Designing a minibinder against a DUF61 family protein

The surface this binder covers belongs to a DUF61 family protein from Holophagaceae. It is built from helices and neighboring loops, with a hydrophobic middle and a rim of polar and charged side chains, many of them acidic. The binder, a helical protein of 79 residues, lays its second and fourth helices across this patch.

Target sequence: MESHKRPPVGPEEAFGRAFILPAKRARFIQFLANPRRRQEVLDRLGHGLPVIPELAREVPGPQDFPLELEKLLRGLGAGDGCHVIAYCLKADGKALPLREALNLVCMSEHGAILCCVPGRLAYYKPESPAPGILLELRPVT

Starting binder sequence: MDRFERAFEALRAMLEAGADELEVFRRAKRVFFEALRTGSPRRRERAYRRGMRVLDRFRDPELRDTGKEMFTTLYRAYN

This is the structural model for those sequences.
Amino acid sequence: MESHKRPPVGPEEAFGRAFILPAKRARFIQFLANPRRRQEVLDRLGHGLPVIPELAREVPGPQDFPLELEKLLRGLGAGDGCHVIAYCLKADGKALPLREALNLVCMSEHGAILCCVPGRLAYYKPESPAPGILLELRPVT
Amino acid sequence: MDRFERAFEALRAMLEAGADELEVFRRAKRVFFEALRTGSPRRRERAYRRGMRVLDRFRDPELRDTGKEMFTTLYRAYN
């Protein structure tokens, strides 16, 4: 019997489904998946994301320090790898070791997203001086 | 000496004069990111070398070692 394999939902689609406001979600996911439209999302990434505010928490202190962010994220369930969405970096669209991704993100001035646990845990670094945003889908209770 | 190298030299002088190391660190990050984003490969290499020399002057080992890892990671990501 042939296995019914569905391709797993990619980390960018999982991010959009979990954290982007419903009205903006489909366009966000669709544009990121389309190489010709992706740049439109990346160009504005530093200016803000239309995230679900109840899932977002500001993280101003550790945004300069990859080690402190790593401790925070691992304490919330992050593993050794994450997926990067980033303006003007070769790492855009790639999986990287968590520390390497954090070293890049903490240097970024144009916006980046780390998808640490697909659909459950992410970190958004907007343009300075805005604080980093922790995005977490927590169980009720 | 280009404008990024001059910026790093000014930051080194601030460290020697006893400036707040965290503020110098934040400025160094901005200078380096812009040097990598806008510079040629030769300018990027010069900025990287000067930036690493400034980071060597930090007395706080966490800022020094973290900064060196971050600068190296970013430099590799552009080259």
């Amino acid at each position: 019997m042939e296995s019914h394999k569905r391709p797993p939902v990619g980390p960018e689609e999982a991010f959009g489904r979990a954290f982007i406001l419903p009205a903006k979600r489909a366009r966000f996911i669709q544009f990121l998946a389309n190489p010709r439209r992706r740049q439109e999302v990346l160009d504005r990434l530093g200016h803000g994301l239309p995230v679900i505010p109840e899932l977002a928490r500001e993280v101003p202190g550790p945004q300069d320090f990859p080690l402190e962010l790593e401790k925070l994220l691992r304490g919330l369930g992050a593993g050794d790898g994450c997926h990067v969405i980033a303006y003007c970096l070769k790492a855009d669209g790639k999986a990287l070791p968590l520390r390497e991704a954090l070293n890049l993100v903490c240097m970024s001035e144009h916006g980046a997203i780390l998808c640490c646990v697909p659909g459950r845990l992410a970190y958004y670094k907007p343009e300075s001086p805005a604080p980093g945003i922790l995005l977490e889908l927590r169980p009720v209770t | 000496m280009d404008r990024f190298e001059r910026a790093f030299e000014a930051l080194r002088a601030m460290l020697e004069a006893g400036a707040d190391e965290l503020e110098v660190f934040r400025r160094a990050k901005r200078v380096f990111f812009e040097a990598l984003r806008t510079g040629s490969p030769r300018r990027r290499e010069r900025a990287y070398r000067r930036g690493m020399r400034v980071l060597d002057r930090f007395r706080d080992p966490e800022l020094r070692d973290t900064g060196k890892e971050m600068f190296t990671t970013l430099y590799r990501a552009y080259n």

Every structure and every effect on binding described here comes from computation, not from measurement. Each step makes one replacement in the baseline, meaning the best design so far, and is judged against it.

1. What happens with R26F, which puts an aromatic ring in place of an arginine on the binder's second helix? Computed binding goes down. Arg26 forms a salt bridge with Asp64 in a target loop, whereas phenylalanine only grazes that residue. A nonpolar ring cannot pair with a carboxylate, which probably explains the loss, and the arginine stays.

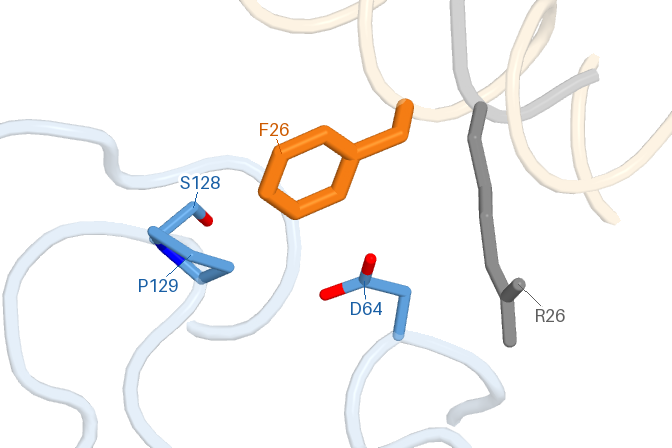
R26F is shown with target Asp64, Ser128 and Pro129, with the old side chain in gray, the new one in orange and the target's residues in blue. In every panel, a dashed line is a polar contact in that particular model; the description keeps to bonds found in a majority of the models.

2. Does reversing a charge on the third helix, through E45R, make a difference? Computed binding is essentially unchanged. Neither glutamate nor arginine keeps a contact with the target from here, so the reversal appears to have nothing to act on. The baseline keeps Glu45.

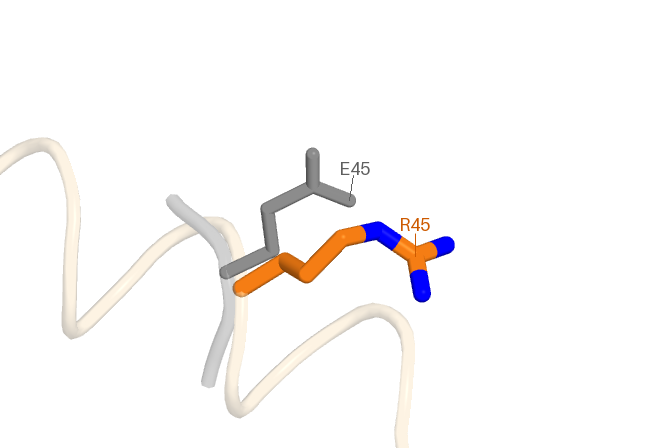
E45R is shown with no target residue near enough to draw.

3. How does the design respond to R37T, which shortens a side chain on the second helix? The modelled interface improves, and this becomes the baseline. Arg37 rests against target Cys88, while threonine has no lasting contact with the target. Elsewhere, binder Arg30 gains a salt bridge with target Glu109, and binder Tyr78 comes to lie against target Lys90. Removing the long side chain may let the rest of the binder settle more comfortably.

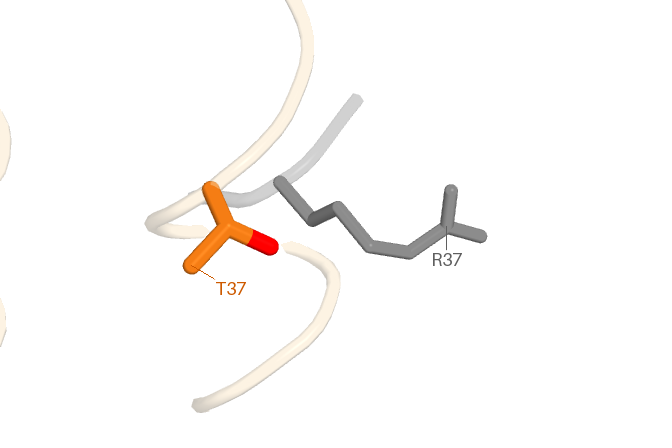
R37T is shown with the old binder laid onto the new pose and no target residue within drawing range.

4. What follows from Y78F, which removes just a hydroxyl group at the end of the fourth helix? The replacement is computed to be strongly unfavorable and is dropped. Tyr78 hydrogen-bonds to the backbone of target Cys88 and leans on target Lys90. Phenylalanine cannot make that bond and lies against target Leu89 instead, while the bridge from binder Arg30 to target Glu109 also disappears. The hydroxyl seems to help position this end of the binder.

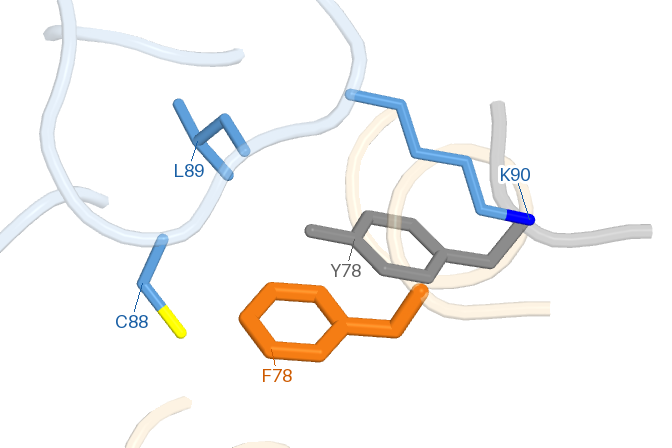
Y78F is shown beside target Cys88, Leu89 and Lys90.

5. What about K29I, a hydrophobic residue for a lysine on the second helix? Computed binding goes down sharply, so Lys29 remains. The lysine's amino group forms a salt bridge with target Asp64 and a hydrogen bond to the backbone of target Cys106, and its side chain also lies against target Met107. Isoleucine preserves only the methionine contact, and binder Phe32 and Met70 lose their own hold on that residue. Hydrophobic contact alone apparently cannot do the lysine's job.

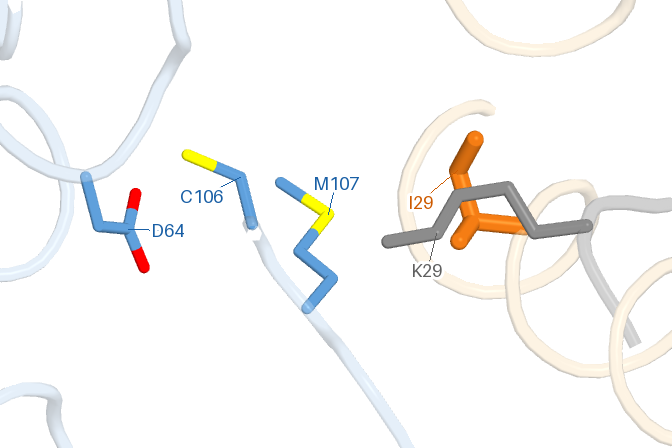
K29I is shown with target Asp64, Cys106 and Met107.

6. How does F32L fare, trading a ring on the second helix for a smaller hydrophobic group? It is inferior by the score and is not kept. Phe32 sits against target Met107, which leucine hardly reaches. Other contacts shift both ways: binder Phe25 and Thr66 pick up target Phe65, while binder Phe33 leaves target Leu89. The likeliest cost is looser packing around the methionine.

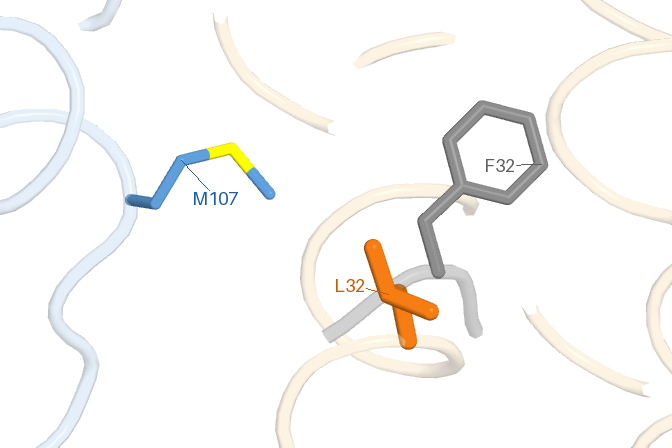
F32L is shown next to target Met107.

7. What does a flexible side chain do earlier on the same helix, with F25M? The modelled interface deteriorates badly, and Phe25 stays. The phenylalanine only brushes target Asp64, and methionine actually gains contact with target Phe65, so the local contacts do not explain the result. The cause may lie further off, where binder Phe33 loses target Leu89 and Met107, and binder Tyr78 loses target Lys90.

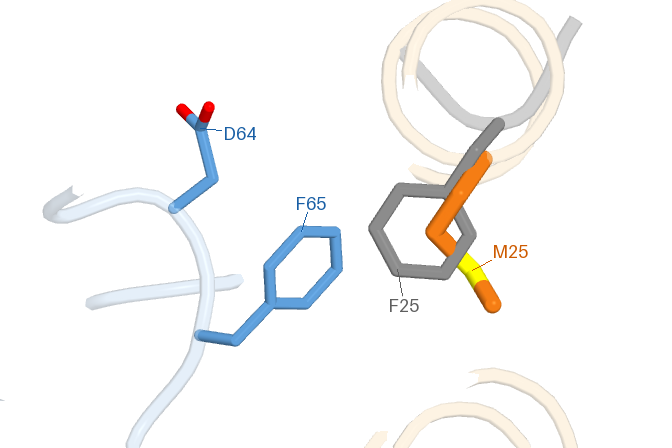
F25M is shown with target Asp64 and Phe65.

8. What is the effect of M70W, which places a larger hydrophobic group in the middle of the fourth helix? It is computed to be highly unfavorable. Met70 nestles among target Pro66, Asn103, Cys106 and Met107. With tryptophan, the binder cannot be placed reliably on the target, so there are no new contacts to interpret. The rigid double ring is presumably too bulky for this space, and methionine is retained.

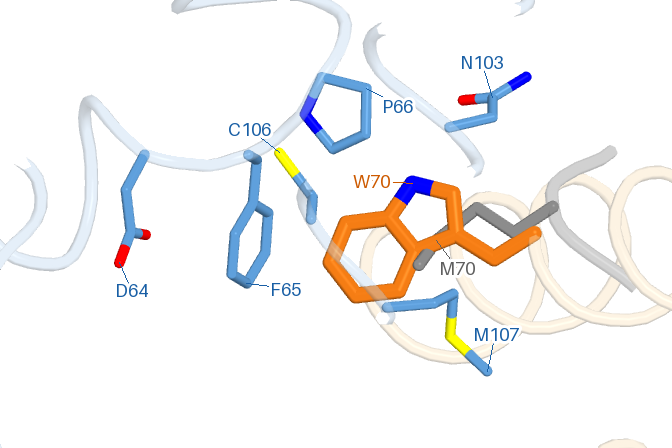
M70W is shown among target Asp64, Phe65, Pro66, Asn103, Cys106 and Met107.

9. Where does R30Q lead, keeping a polar side chain on the second helix but removing its charge? Computed binding goes down steeply. Arg30 lies along target Glu109 and forms a salt bridge with it, while glutamine finds no stable partner. Losing the attraction to this acidic loop residue is the probable reason, and the baseline keeps its arginine.

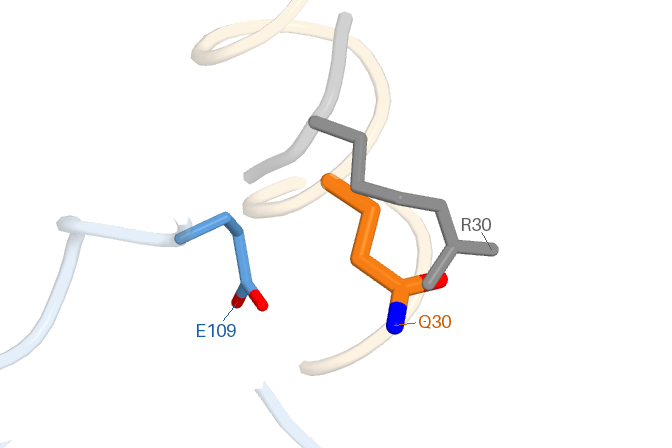
R30Q is shown beside target Glu109.

10. What if binder position 32 gets a larger ring, through F32W? The design is far inferior by the score, so Phe32 stays. Despite its size, tryptophan makes only glancing contact with target Met107, where phenylalanine fits closely. Taken with the leucine result, this suggests that the position depends on a particular shape more than on hydrophobic bulk.

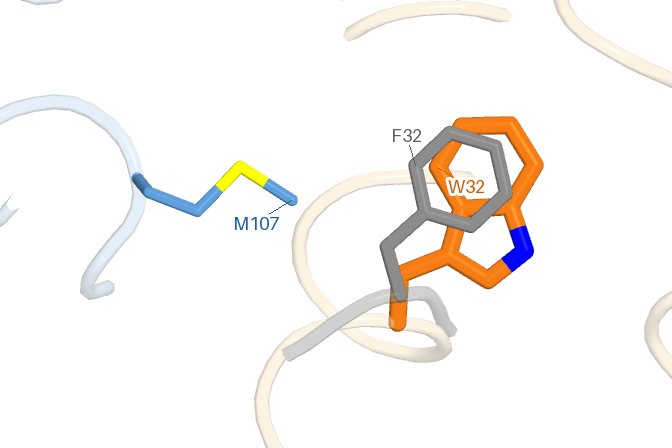
F32W is shown with target Met107.

11. And what of a neutral polar residue at binder position 26, with R26Q? The modelled interface deteriorates greatly, and the replacement is discarded. The salt bridge to target Asp64 vanishes, with no steady contact in its place, and binder Arg30 also loses its bridge to target Glu109. Since both a ring and an amide fall short here, the positive charge is probably what matters.

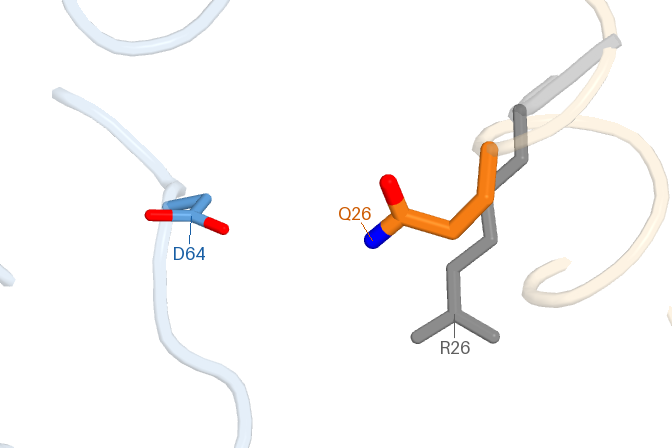
R26Q is shown near target Asp64.

12. How does E69Y turn out, with an aromatic residue for an acid on the fourth helix? It is computed to be very unfavorable. Glu69 forms a salt bridge with target Arg99 and both touches and hydrogen-bonds to target Asn103. Tyrosine merely skims the asparagine. This basic spot on the rim seems to call for a carboxylate, and Glu69 remains.

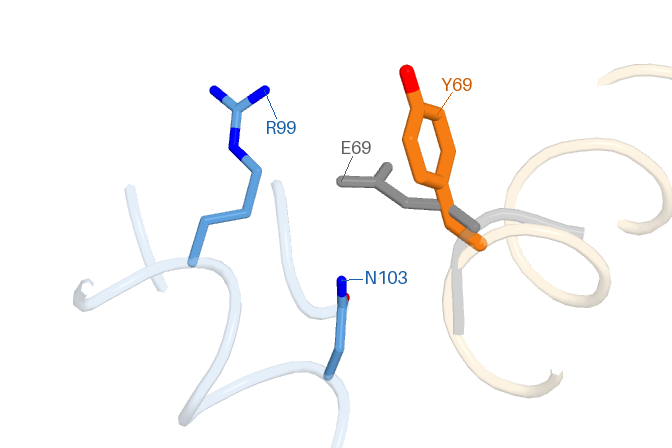
E69Y is shown with target Arg99 and Asn103.

13. What comes of a charge reversal at the start of the fourth helix, E62R? Computed binding goes up, and the replacement joins R37T in the baseline. Glu62 sits close to target Glu68, where the like charges should repel. Arginine forms a salt bridge with that same residue and rests against target Phe65, which binder Thr66 now contacts too. Turning repulsion into attraction is the natural explanation, perhaps helped by the added packing.

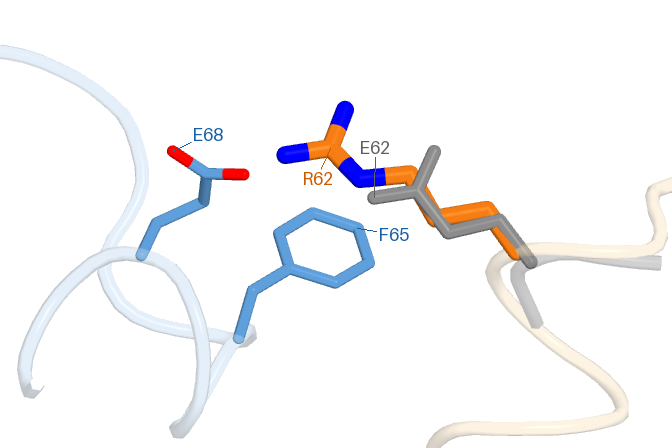
E62R is shown with target Phe65 and Glu68.

14. Does adding a methyl group to the third helix, through G51A, change anything? The result is inferior by the score, so Gly51 is kept. Neither residue has a steady contact with the target, and the interface offers no explanation. Alanine usually favors a helix more than glycine does, but that rule does not anticipate this outcome.

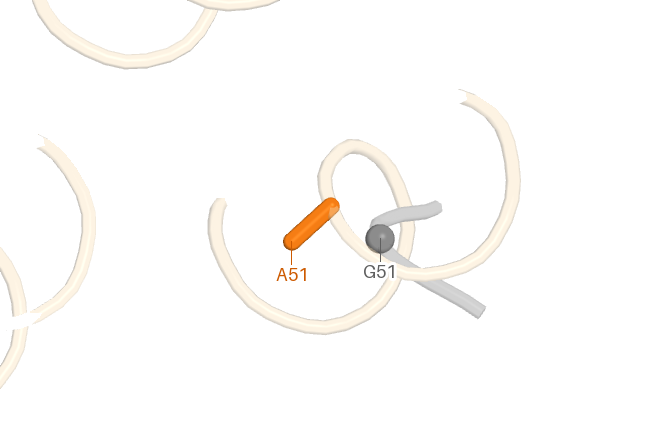
G51A is shown with no target residue close enough to include.

15. What happens when R30K exchanges one positive side chain for another? Computed binding holds about level, and the baseline keeps Arg30. Lysine still lies against target Glu109, although without the arginine's salt bridge. Set beside the glutamine result, this suggests that a long, positive side chain near the glutamate matters more than the exact geometry of the pair.

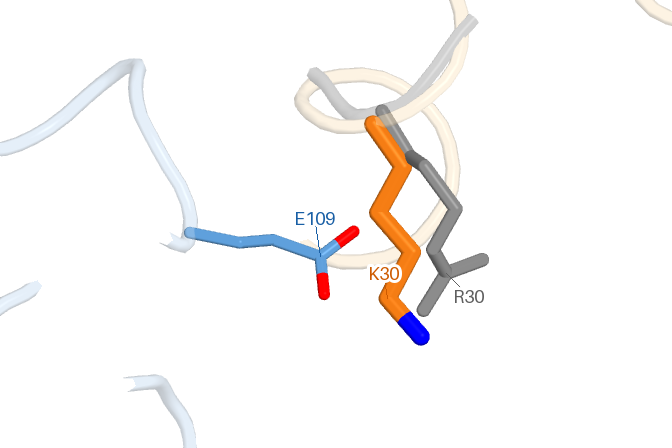
R30K is shown next to target Glu109.

16. How does a longer polar side chain do at binder position 37, with T37Q? The modelled interface deteriorates markedly, and Thr37 stays. Threonine stands clear of the target, while glutamine touches target Cys88 and hydrogen-bonds to its backbone, so the contacts alone would suggest a gain. Yet arginine and glutamine both reach that cysteine, and both trail threonine. A long side chain here may interfere with how the binder seats itself.

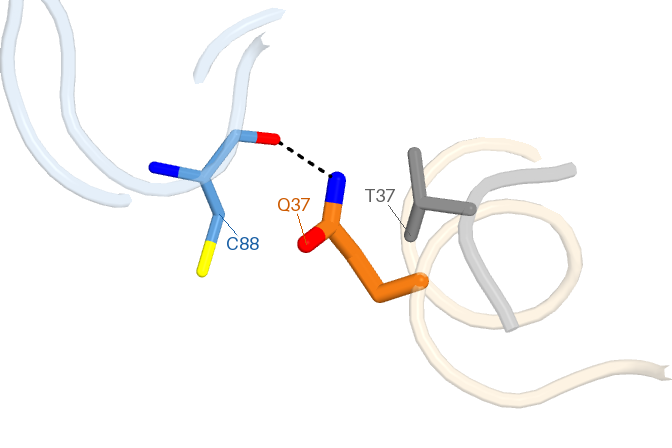
T37Q is shown with target Cys88, with the old binder laid onto the new pose.

17. What about N79Q, which lengthens the side chain of the binder's terminal residue? The replacement is computed to be neutral and is not adopted. Asn79 has no regular partner on the target, and glutamine only just reaches target Lys90. So faint a contact at a chain end probably contributes little.

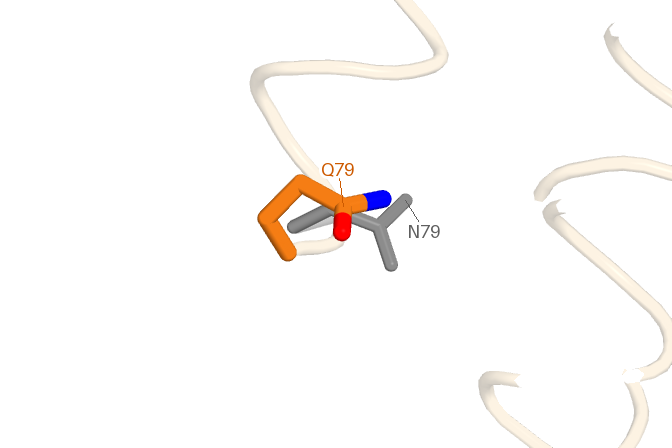
N79Q is shown with no target residue within drawing distance.

18. Does R12K, a conservative exchange on the first helix, have any effect? The two designs are about equal by the score, and Arg12 remains. Neither side chain engages the target in a sustained way, which fits a position outside the interface.

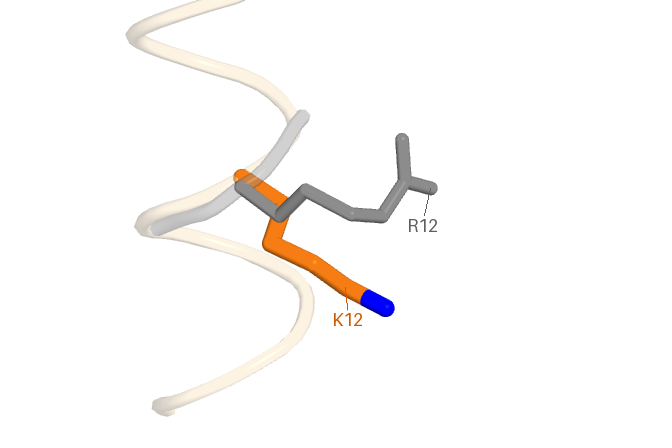
R12K is shown with no target residue near enough to appear.

The best design overall is R37T/E62R. It is far superior to the starting binder by the score, and its interface is predicted with confidence.

Final binder sequence: MDRFERAFEALRAMLEAGADELEVFRRAKRVFFEALTTGSPRRRERAYRRGMRVLDRFRDPRLRDTGKEMFTTLYRAYN

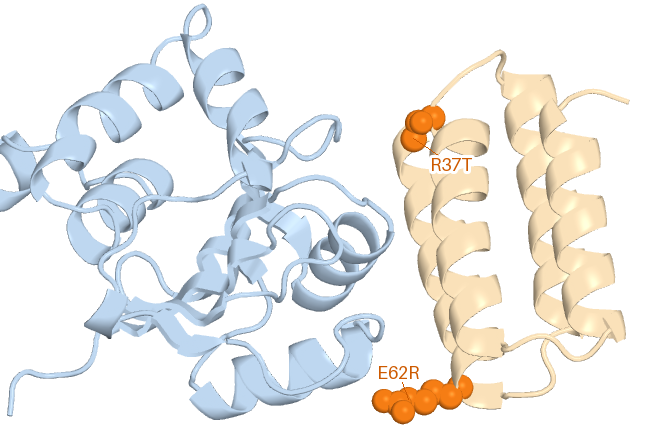
The whole final complex is shown with the target in pale blue, the binder in pale orange and the side chains changed by R37T/E62R as orange spheres.

What, then, does this target want from a binder? At the center, the predictions favor closely fitted hydrophobic side chains around target Met107, supplied by binder Phe32, Phe33, Met70, Phe71 and Leu74. Of these, only positions 32 and 70 are varied here, and phenylalanine and methionine come out ahead.

Around the rim, the predictions favor complementary charges. Binder Arg26 and Lys29 face target Asp64, arginine or lysine at binder position 30 faces target Glu109, binder Arg62 faces target Glu68, and binder Glu69 faces target Arg99 and Asn103. They also favor keeping binder Phe25, Gly51 and Tyr78, although the tyrosine's hydrogen bond is not evident in the final model, where it rests against target Lys90.

What the predictions disfavor is removing those paired charges, placing an acid beside target Glu68, putting tryptophan at binder position 32 or 70, and extending a long side chain from binder position 37 toward target Cys88, where a short threonine does best among the residues tried.